Our target was a WXG100 family type VII secretion target from Microbacteriaceae, with this sequence: MYGDMAALGRRSAELRTLAADTRTRAGVLRAAVGSTWVSAAAATYIEQLGQRAGNLDISAASLEEAAEAIDAHIRSVEAVKQAIAEAEQWISDRWNGAARLVGNTVEVITEGAENVFEFFGTEVPRALVSEADELVRTVRSLPAPGSPDWLELADTFHRRGW

Our binder was a nanobody, which started as: EVQLLESGGGEVQPGGSLRLSCAASGFTVGYYAMSWYRQAPGKQREWVSTINFFGGTKYAESVKGRFTISRDNAKNTLYLQMSSLRAEDTAVYYCAKSTRYIGIGPGPDPDYWGQGTLVTVKP

Predicted structure:
């Protein structure tokens, strides 16, 4: 069965409920042991009840371990989703800012040795425009929200010092 | 000539606050990625925070939520507002100018550094 993280959480809770019920049943068997010592045949039966209670506790422990494994997986998935969200926030503002700069910067002809770049009428350094252009050309489009491709893009930004 | 002059360091109690300033000359602070770094005794210099041309910021995990980088372009000055200070924040704090305008992480080494200002958080 393939389910979402909420479904896995419900499954984990169900396993823990079953484990608790199983341990309760083991307790009932142990209480019966304490109240019925009357003969050698009863002693054998009581010993078998004790073994059954121990087996129930082993089964409960197995259910608890399965529930914990599911919980650990859920935590791992949530950590990855958080890392993606952080990368997305960190990168998209920079990329959108760079795209806005490149798309709205014009080269203005001067009588001097070099033309200048203007962003909405304000002169900006040529190297700033070049850095923004490099960023935009390196990343042609942003990944979809929530995509793990944001992590690969974050590695690219890290290697470039972005 | 590029110069960076830090000020505002001093002694503070745990949980206290300080604001560091970095007066820049020889370039326009608002164009460049500007950073704060720190170096505790016996440790390597570590990146603290960066602000870029667009005003985007990033912080080292150890200071996130407690420190705020900002600038005043009219005064050509970079700031670091530090709050909830702890003993492990004791260090010499350095203002640094990047060669980049937009790059915002720890990135390549800065091309100019200030002399530093000491912050001491008393036990």
């Amino acid at each position: 069965m393939y389910g979402d993280m909420a479904a896995l959480g419900r499954r984990s809770a169900e396993l823990r409920t079953l484990a608790a019920d199983t341990r309760t049943r083991a307790g009932v068997l142990r209480a019966a042991v304490g109240s019925t010592w009357v003969s050698a045949a009863a002693a054998t039966y009581i010993e078998q009840l004790g073994q059954r209670a121990g087996n129930l506790d082993i089964s409960a422990a197995s259910l608890e371990e399965a529930a914990e494994a599911i919980d650990a997986h859920i935590r791992s998935v949530e950590a990855v989703k958080q890392a993606i969200a952080e990368a997305e926030q960190w990168i998209s503002d920079r990329w959108n800012g760079a795209a806005r700069l490149v798309g709205n910067t014009v080269e203005v002809i001067t009588e001097g040795a070099e033309n200048v770049f203007e962003f909405f009428g304000t002169e900006v350094p040529r190297a700033l425009v070049s850095e923004a252009d490099e960023l935009v050309r390196t990343v042609r489009s942003l990944p979809a929200p929530g995509s793990p491709d944001w992590l690969e893009l974050a590695d690219t930004f890290h290697r470039r010092g972005w | 000539e590029v110069q960076l002059l830090e000020s505002g360091g001093g002694e503070v109690q745990p949980g206290g606050s300080l604001r560091l300033s970095c007066a820049a000359s020889g370039f326009t602070v608002g164009y460049y990625a500007m950073s704060w770094y720190r170096q505790a005794p016996g440790k390597q210099r570590e990146w603290v925070s960066t602000i870029n041309f667009f005003g985007g910021t990033k912080y080292a995990e150890s200071v996130k939520g407690r420190f705020t980088i900002s600038r005043d372009n009219a005064k050509n000055t970079l700031y670091l507002q530090m709050s909830s200070l702890r003993a492990e924040d004791t260090a010499v704090y350095y203002c640094a100018k990047s060669t980049r305008y937009i790059g915002i992480g720890p990135g390549p080494d800065p091309d100019y550094w200030g002399q530093g200002t000491l912050v001491t958080v008393k036990p």

Everything you will see about structures and binding was inferred by computation, and none of it was measured. Residues are numbered sequentially along each chain, not by an antibody scheme.

Let's begin with the site, a set of helices and their neighboring loops. All three of the nanobody's binding loops, the CDRs, reached it. In CDR1, Tyr31 met the target loop around Glu123 and Pro125. In CDR2, Phe53, Phe54 and Lys58 rested against the helices. CDR3 lay across the target's Trp90, Arg94, Leu128 and Glu131 and extended to Arg160 and Gly161. Each variant was built on the best design so far, which I'll call the current lead, and compared with it.

## Variant 1: CDR2

We begin with F53T+K58G. The binder's Phe53 had rested on the target's Leu128, and Lys58 on Trp90. With these replacements in place, the binder was predicted to underperform the current lead. Its position on the target was uncertain, but shortening both side chains probably removed useful nonpolar contact.

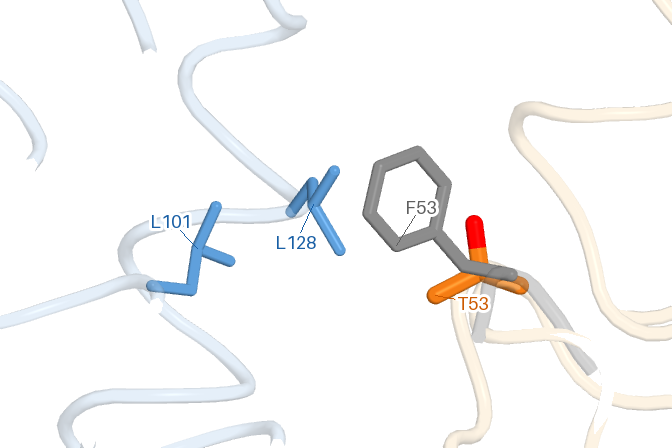
F53T, overlaid on the earlier design's pose, with the old side chain gray, the new one orange, and target Leu101 and Leu128 blue. Each close-up shows one of several predicted models, with close polar atoms joined by dashes; some don't hold up in repeat predictions, and the text doesn't count them.

## Variant 2: CDR1 and CDR3

Next came Y31W+I102T+G103Y. The binder's Tyr31 had touched target Glu123 and Pro125, while Ile102 sat among Arg94, Leu128, Glu131 and Ala132. The backbones of binder Ile102 and Gly103 both hydrogen-bonded to that glutamate. Set against the current lead, this variant showed inferior computed binding. No reliable pose emerged. Threonine may have been too polar for its surroundings, or tyrosine too bulky for a glycine's place.

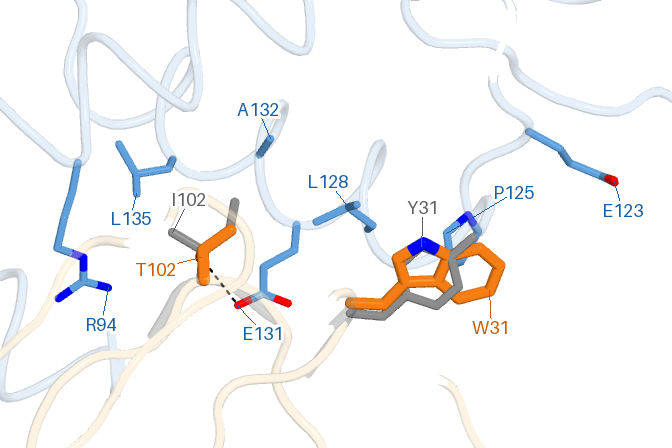
I102T and Y31W, with target residues including Glu123, Pro125, Leu128 and Glu131.

## Variant 3: CDR3

Now consider Y101P+I104L+G105T. The binder's Tyr101 had covered target Pro125, Ala127 and Leu128, with its backbone bonded to Glu131. Binder Ile104 lay against target Trp90 and Arg94, and Gly105 had no lasting partner. Predicted binding after these replacements was reduced, tentatively. The new contacts were unresolved, but proline lacks both an aromatic ring and a backbone hydrogen-bond donor, making it a plausible cause.

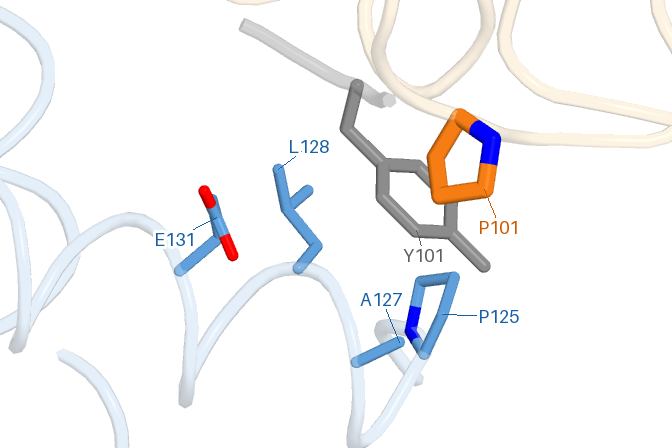
Y101P beside target Pro125, Ala127, Leu128 and Glu131.

## Variant 4: CDR2 and CDR3

F54L+I104Y changed the binder's Phe54, which had lain over target Gly97, Ala98 and Leu101, and its Ile104, beside Trp90 and Arg94. With this pair in place, the modelled binder appeared to underperform the current lead. It could not be placed with confidence. Perhaps tyrosine crowded the space at 104, although the two effects could not be separated.

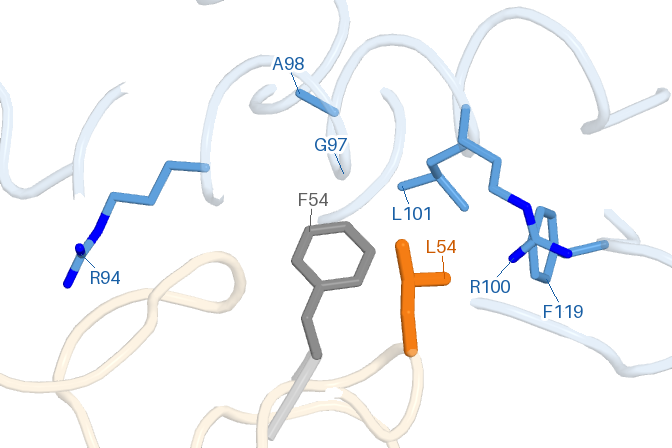
F54L, with target residues including Arg94, Gly97, Ala98 and Leu101.

## Variant 5: Neighbors in CDR3

I102F+G103S+I104L changed a continuous stretch. The binder's Ile102 had nestled among target Arg94, Leu128, Glu131 and Ala132, Gly103 had bonded to Glu131, and Ile104 had leaned on Trp90 and Arg94. Set against the current lead, this variant had far superior predicted binding, and all three replacements were carried forward.

The pose shifted. Phe102 kept the target's Leu128, Glu131 and Ala132 and also reached Leu135 and Trp162. Ser103 hydrogen-bonded to the backbone of target Gly161, while Leu104 only grazed Arg94. In CDR1, Thr28 picked up target Phe120 and Thr122, and Tyr31 bonded to the Phe119 backbone, although the binder's Lys58 and Arg100 lost contacts. The larger ring probably filled a nonpolar patch better while serine secured the adjacent loop, but the credit belongs to the set.

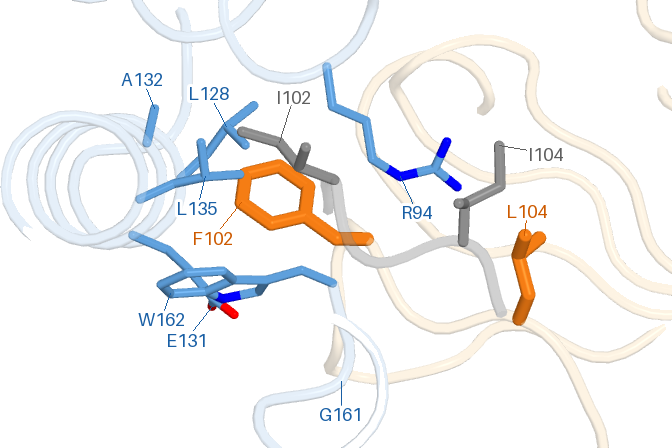
I102F and I104L, with target residues including Arg94, Leu128, Leu135 and Trp162.

## Variant 6: CDR1

Y31V+Y32V replaced two tyrosines. The binder's Tyr31 had by now spread along the target loop from Phe119 to Pro125, hydrogen-bonding to its backbone, and Tyr32 touched Pro125. Computed binding afterward was unchanged, tentatively, and the current lead stayed.

Val31 only brushed target Leu128, and Val32 had no steady partner. But the pose moved: binder Arg100 formed a salt bridge with target Glu134, and the Tyr101 backbone bonded to Glu131. Gains in CDR3 may therefore have offset the losses in CDR1.

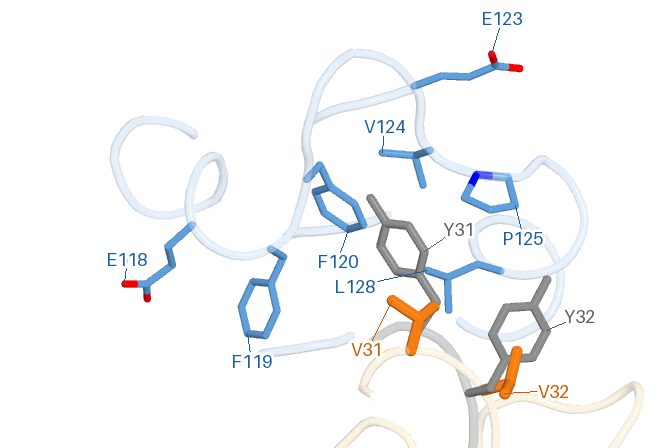
Y31V and Y32V, with target residues including Phe119, Phe120, Pro125 and Leu128.

## Variant 7: Two aromatic rings

Before F54M+Y101I, the binder's Phe54 had contacted target Arg94, Gly97, Ala98 and Leu135, and Tyr101 had covered Pro125, Ala127 and Leu128. With both replaced, the binder was predicted to fall far short of the current lead. There was no dependable pose to inspect. Since both new side chains were hydrophobic, shape may have mattered more than greasiness.

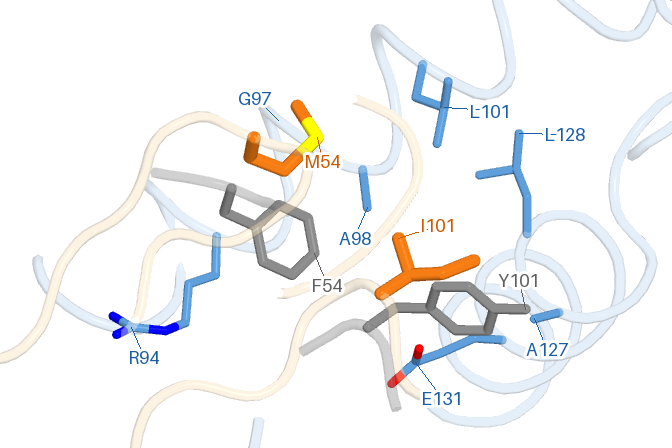
F54M and Y101I, with target residues including Gly97, Ala98, Ala127 and Leu128.

## Variant 8: Tyrosines in two loops

Y31T+Y101P removed the binder's Tyr31 from the target's Phe119 loop and its Tyr101 from Pro125, Ala127 and Leu128. Compared with the current lead, its modelled binding was far inferior, and its placement was unclear. Position 31 had already accepted a small residue in one combination, so I suspect the proline more.

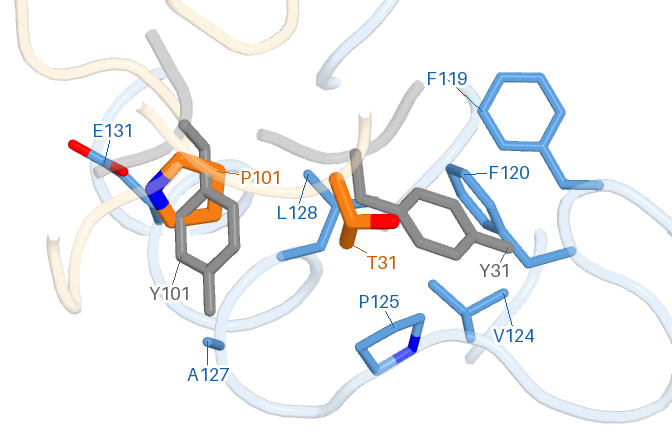
Y31T and Y101P, with target residues including Phe119, Pro125, Leu128 and Glu131.

## Variant 9: Two valines

In N52V+Y101V, the outgoing binder Asn52 had only skimmed target Arg94, whereas Tyr101 had lain on Pro125, Ala127 and Leu128. Expected binding after this pair was sharply reduced. No trustworthy structure resulted, but a short, branched valine probably could not cover the surface that the tyrosine ring had.

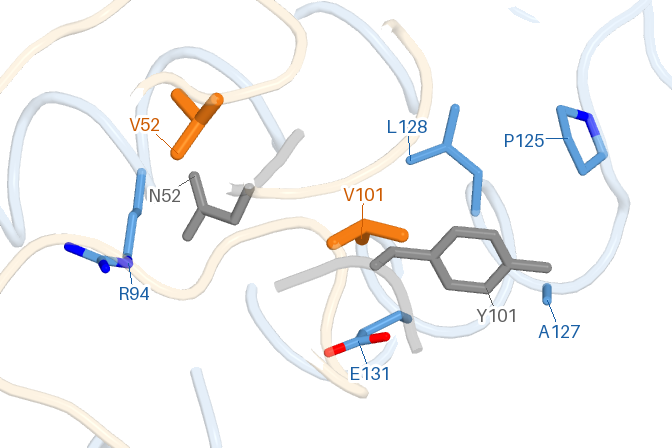
Y101V and N52V near target Arg94, Pro125, Ala127, Leu128 and Glu131.

## Variant 10: Back to CDR2

F54E+G56S changed the binder's Phe54, on target Arg94, Gly97, Ala98 and Leu135, and its Gly56, at the fringe of Arg94. With these in place, the binder was predicted to outbind the current lead, and both replacements were kept.

Glu54 lay against target Asp93 and Arg94, and Ser56 lightly touched the same pair. Glutamate could suit the arginine, but it also brought a negative charge close to the aspartate, so the local contacts do not readily explain the gain. Changes elsewhere may have contributed: binder Lys58 regained target Trp90, and binder Arg100 regained Glu131 and the Arg160 backbone, though Phe102 let go of Trp162.

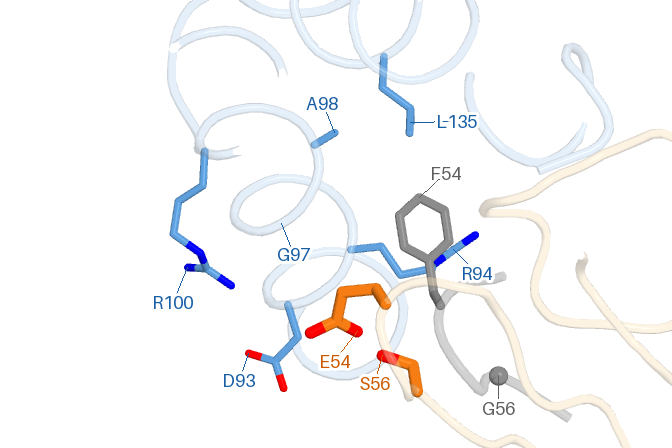
F54E and G56S, with target residues including Asp93, Arg94, Gly97 and Ala98.

## Variant 11: Positions 56 and 100

Then came S56Y+R100H. The binder's Ser56 had been in faint contact with target Asp93 and Arg94, while its Arg100 lay along Glu131 and bonded to the Arg160 backbone. Set against the current lead, the variant was indistinguishable in predicted binding and was not adopted.

Tyr56 settled on target Trp90 and Arg94, and His100 hydrogen-bonded to Glu131. Binder Glu54 left target Asp93 and formed a salt bridge with Arg94, while Lys58 lost Trp90. The gains and losses apparently balanced.

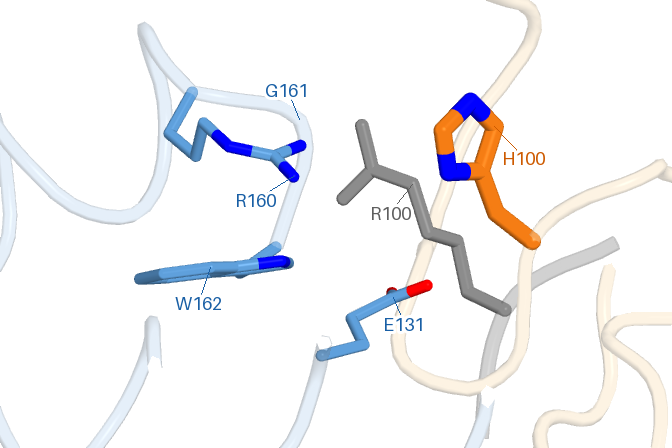
R100H beside target Glu131, Arg160, Gly161 and Trp162.

## Variant 12: Three aromatic residues

Take Y32F+Y101E+F102V. The binder's Tyr32 had scarcely reached target Pro125, but Tyr101 and Phe102 together covered the helix from Ala127 to Leu135, both with backbone bonds to Glu131. Computed binding after these replacements was greatly reduced. The pose was undetermined, but losing both CDR3 rings and putting an acid near target Glu131 were likely liabilities.

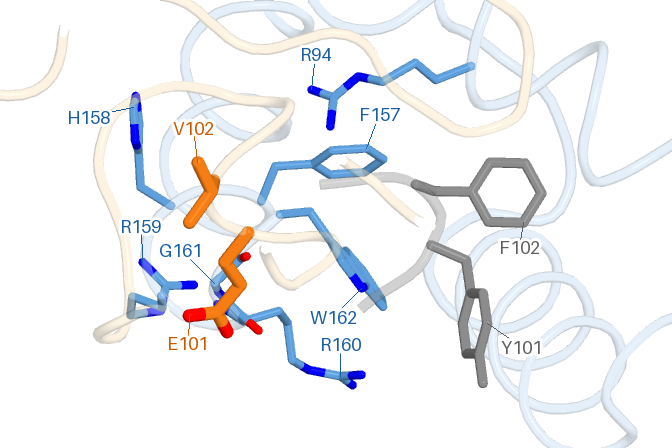
F102V and Y101E, overlaid on the earlier design's pose, with target Arg94 and Phe157 through Trp162.

## Variant 13: Positions 31, 100 and 102

Y31M+R100K+F102N altered the binder's Tyr31 on the target's Phe119 loop, its Arg100 beside Glu131 and Arg160, and its Phe102 among Ala98, Leu128, Ala132 and Leu135. With these in place, the modelled binder appeared to trail the current lead by a wide margin. No clear arrangement emerged, though asparagine's polar amide seems a poor match for that largely nonpolar patch.

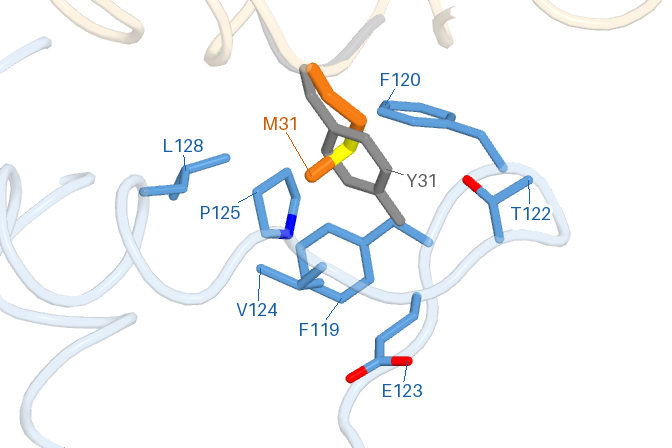
Y31M, overlaid on the earlier design's pose, with target residues including Phe119, Phe120, Thr122 and Pro125.

## Variant 14: Positions 100 and 101

Before R100S+Y101M, both binder residues had contacted target Glu131, with Arg100 also reaching Arg160 and Tyr101 covering Pro125, Ala127 and Leu128. Against the current lead, this variant's predicted binding was far inferior. Its contacts could not be assigned. Flexible methionine may have been a poor substitute for a flat ring, and serine lacked arginine's reach.

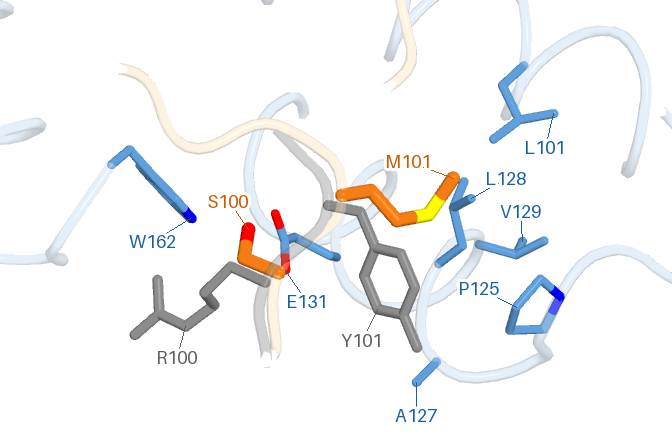
Y101M and R100S, overlaid on the earlier design's pose, with target residues including Pro125, Leu128 and Glu131.

## Variant 15: Positions 52, 56 and 102

N52F+S56G+F102T changed the binder's Asn52 and Ser56, both marginal neighbors of target Arg94, and its Phe102, seated among Ala98, Leu128, Ala132 and Leu135. Expected binding afterward was much reduced. Without a credible pose, I can only infer that threonine left the patch underfilled, though added bulk at 52 or the loss of serine could also have hurt.

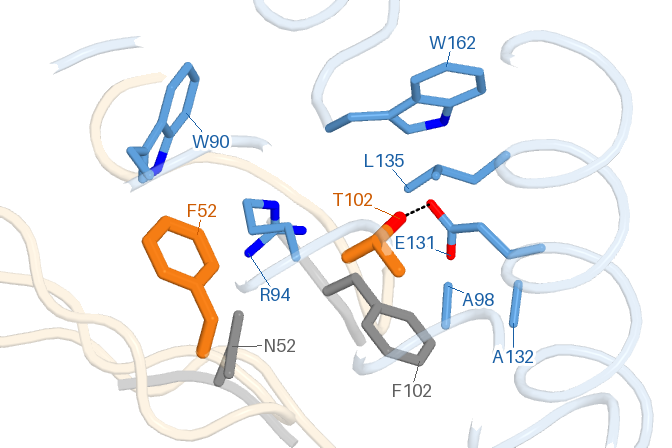
F102T and N52F, with target residues including Arg94, Ala98, Ala132 and Leu135.

## Variant 16: Three hydroxyl-bearing residues

In Y31T+Y101F+S103I, the binder's Tyr31 had bonded to the backbone of target Phe119 and Thr122, Tyr101 had rested around Pro125 and Leu128, and Ser103 had bonded to Gly161 beside Trp162. With these replacements, the binder was predicted to underperform the current lead substantially. Its geometry remained uncertain. Position 101 kept its ring, so the missing hydroxyls at 101 or 103 may have mattered, as may the smaller residue at 31.

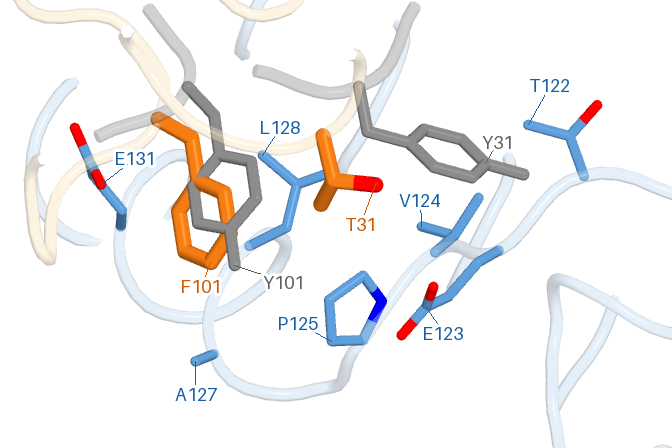
Y31T and Y101F, with target residues including Thr122, Pro125, Ala127 and Glu131.

## Variant 17: Across the CDRs

Y31W+K58N+F102L replaced the binder's Tyr31 along the target's Phe119 loop, Lys58 on Trp90, and Phe102 in the patch around Leu128 and Leu135. Set against the current lead, its computed binding was far inferior, with no convincing pose. Leucine may have filled the patch less well than phenylalanine, although the other replacements could share the blame.

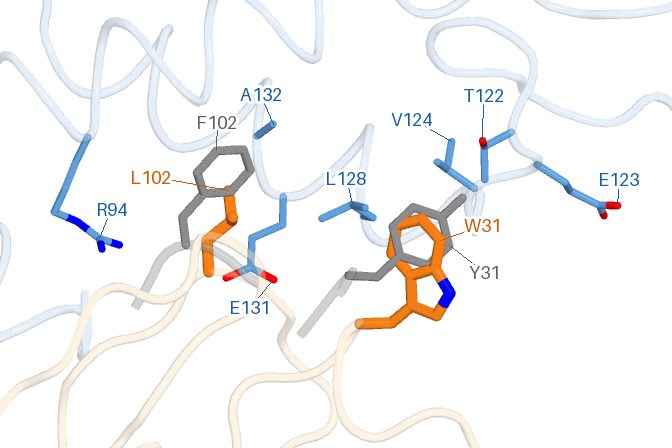
F102L and Y31W, with target residues including Thr122, Val124, Leu128 and Ala132.

## The overall lead and what the target favored

The best design was variant 10, carrying F54E+G56S+I102F+G103S+I104L. It was predicted to bind far better than the start, and its interface was modelled with moderate confidence.

Its sequence was: EVQLLESGGGEVQPGGSLRLSCAASGFTVGYYAMSWYRQAPGKQREWVSTINFEGSTKYAESVKGRFTISRDNAKNTLYLQMSSLRAEDTAVYYCAKSTRYFSLGPGPDPDYWGQGTLVTVKP

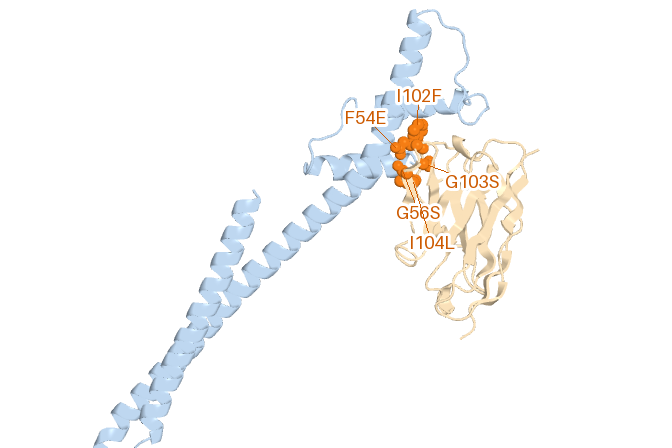
The final complex, with the target pale blue, the binder pale orange, and side chains that differ from the start as orange spheres.

So what did this target want? The predictions favored an aromatic pair in CDR3: Tyr101 over the target's Pro125, Ala127 and Leu128, and Phe102 against Ala98, Leu128, Ala132 and Leu135, both with backbones bonded to Glu131. Next to them, they favored a small hydrogen-bonding serine at 103, facing target Gly161, and leucine at 104, against Trp90 and Arg94.

The edges seemed more forgiving. The binder's Thr28, Tyr31, Phe53 and framework Asn73 gathered around target Phe120, yet valines at 31 and 32 were tolerated together. So was histidine at binder position 100, paired with tyrosine at 56. In CDR2, the predictions preferred the polar pair Glu54 and Ser56 near target Arg94, with Phe53 and Lys58 retained.

What they disfavored was replacing the binder's Tyr101, or putting a smaller or polar residue at 102. Every variant that did either had weaker predicted binding. Those replacements always came with others, so the case rests on a recurring pattern, but the predictions favored keeping both rings and exploring around them.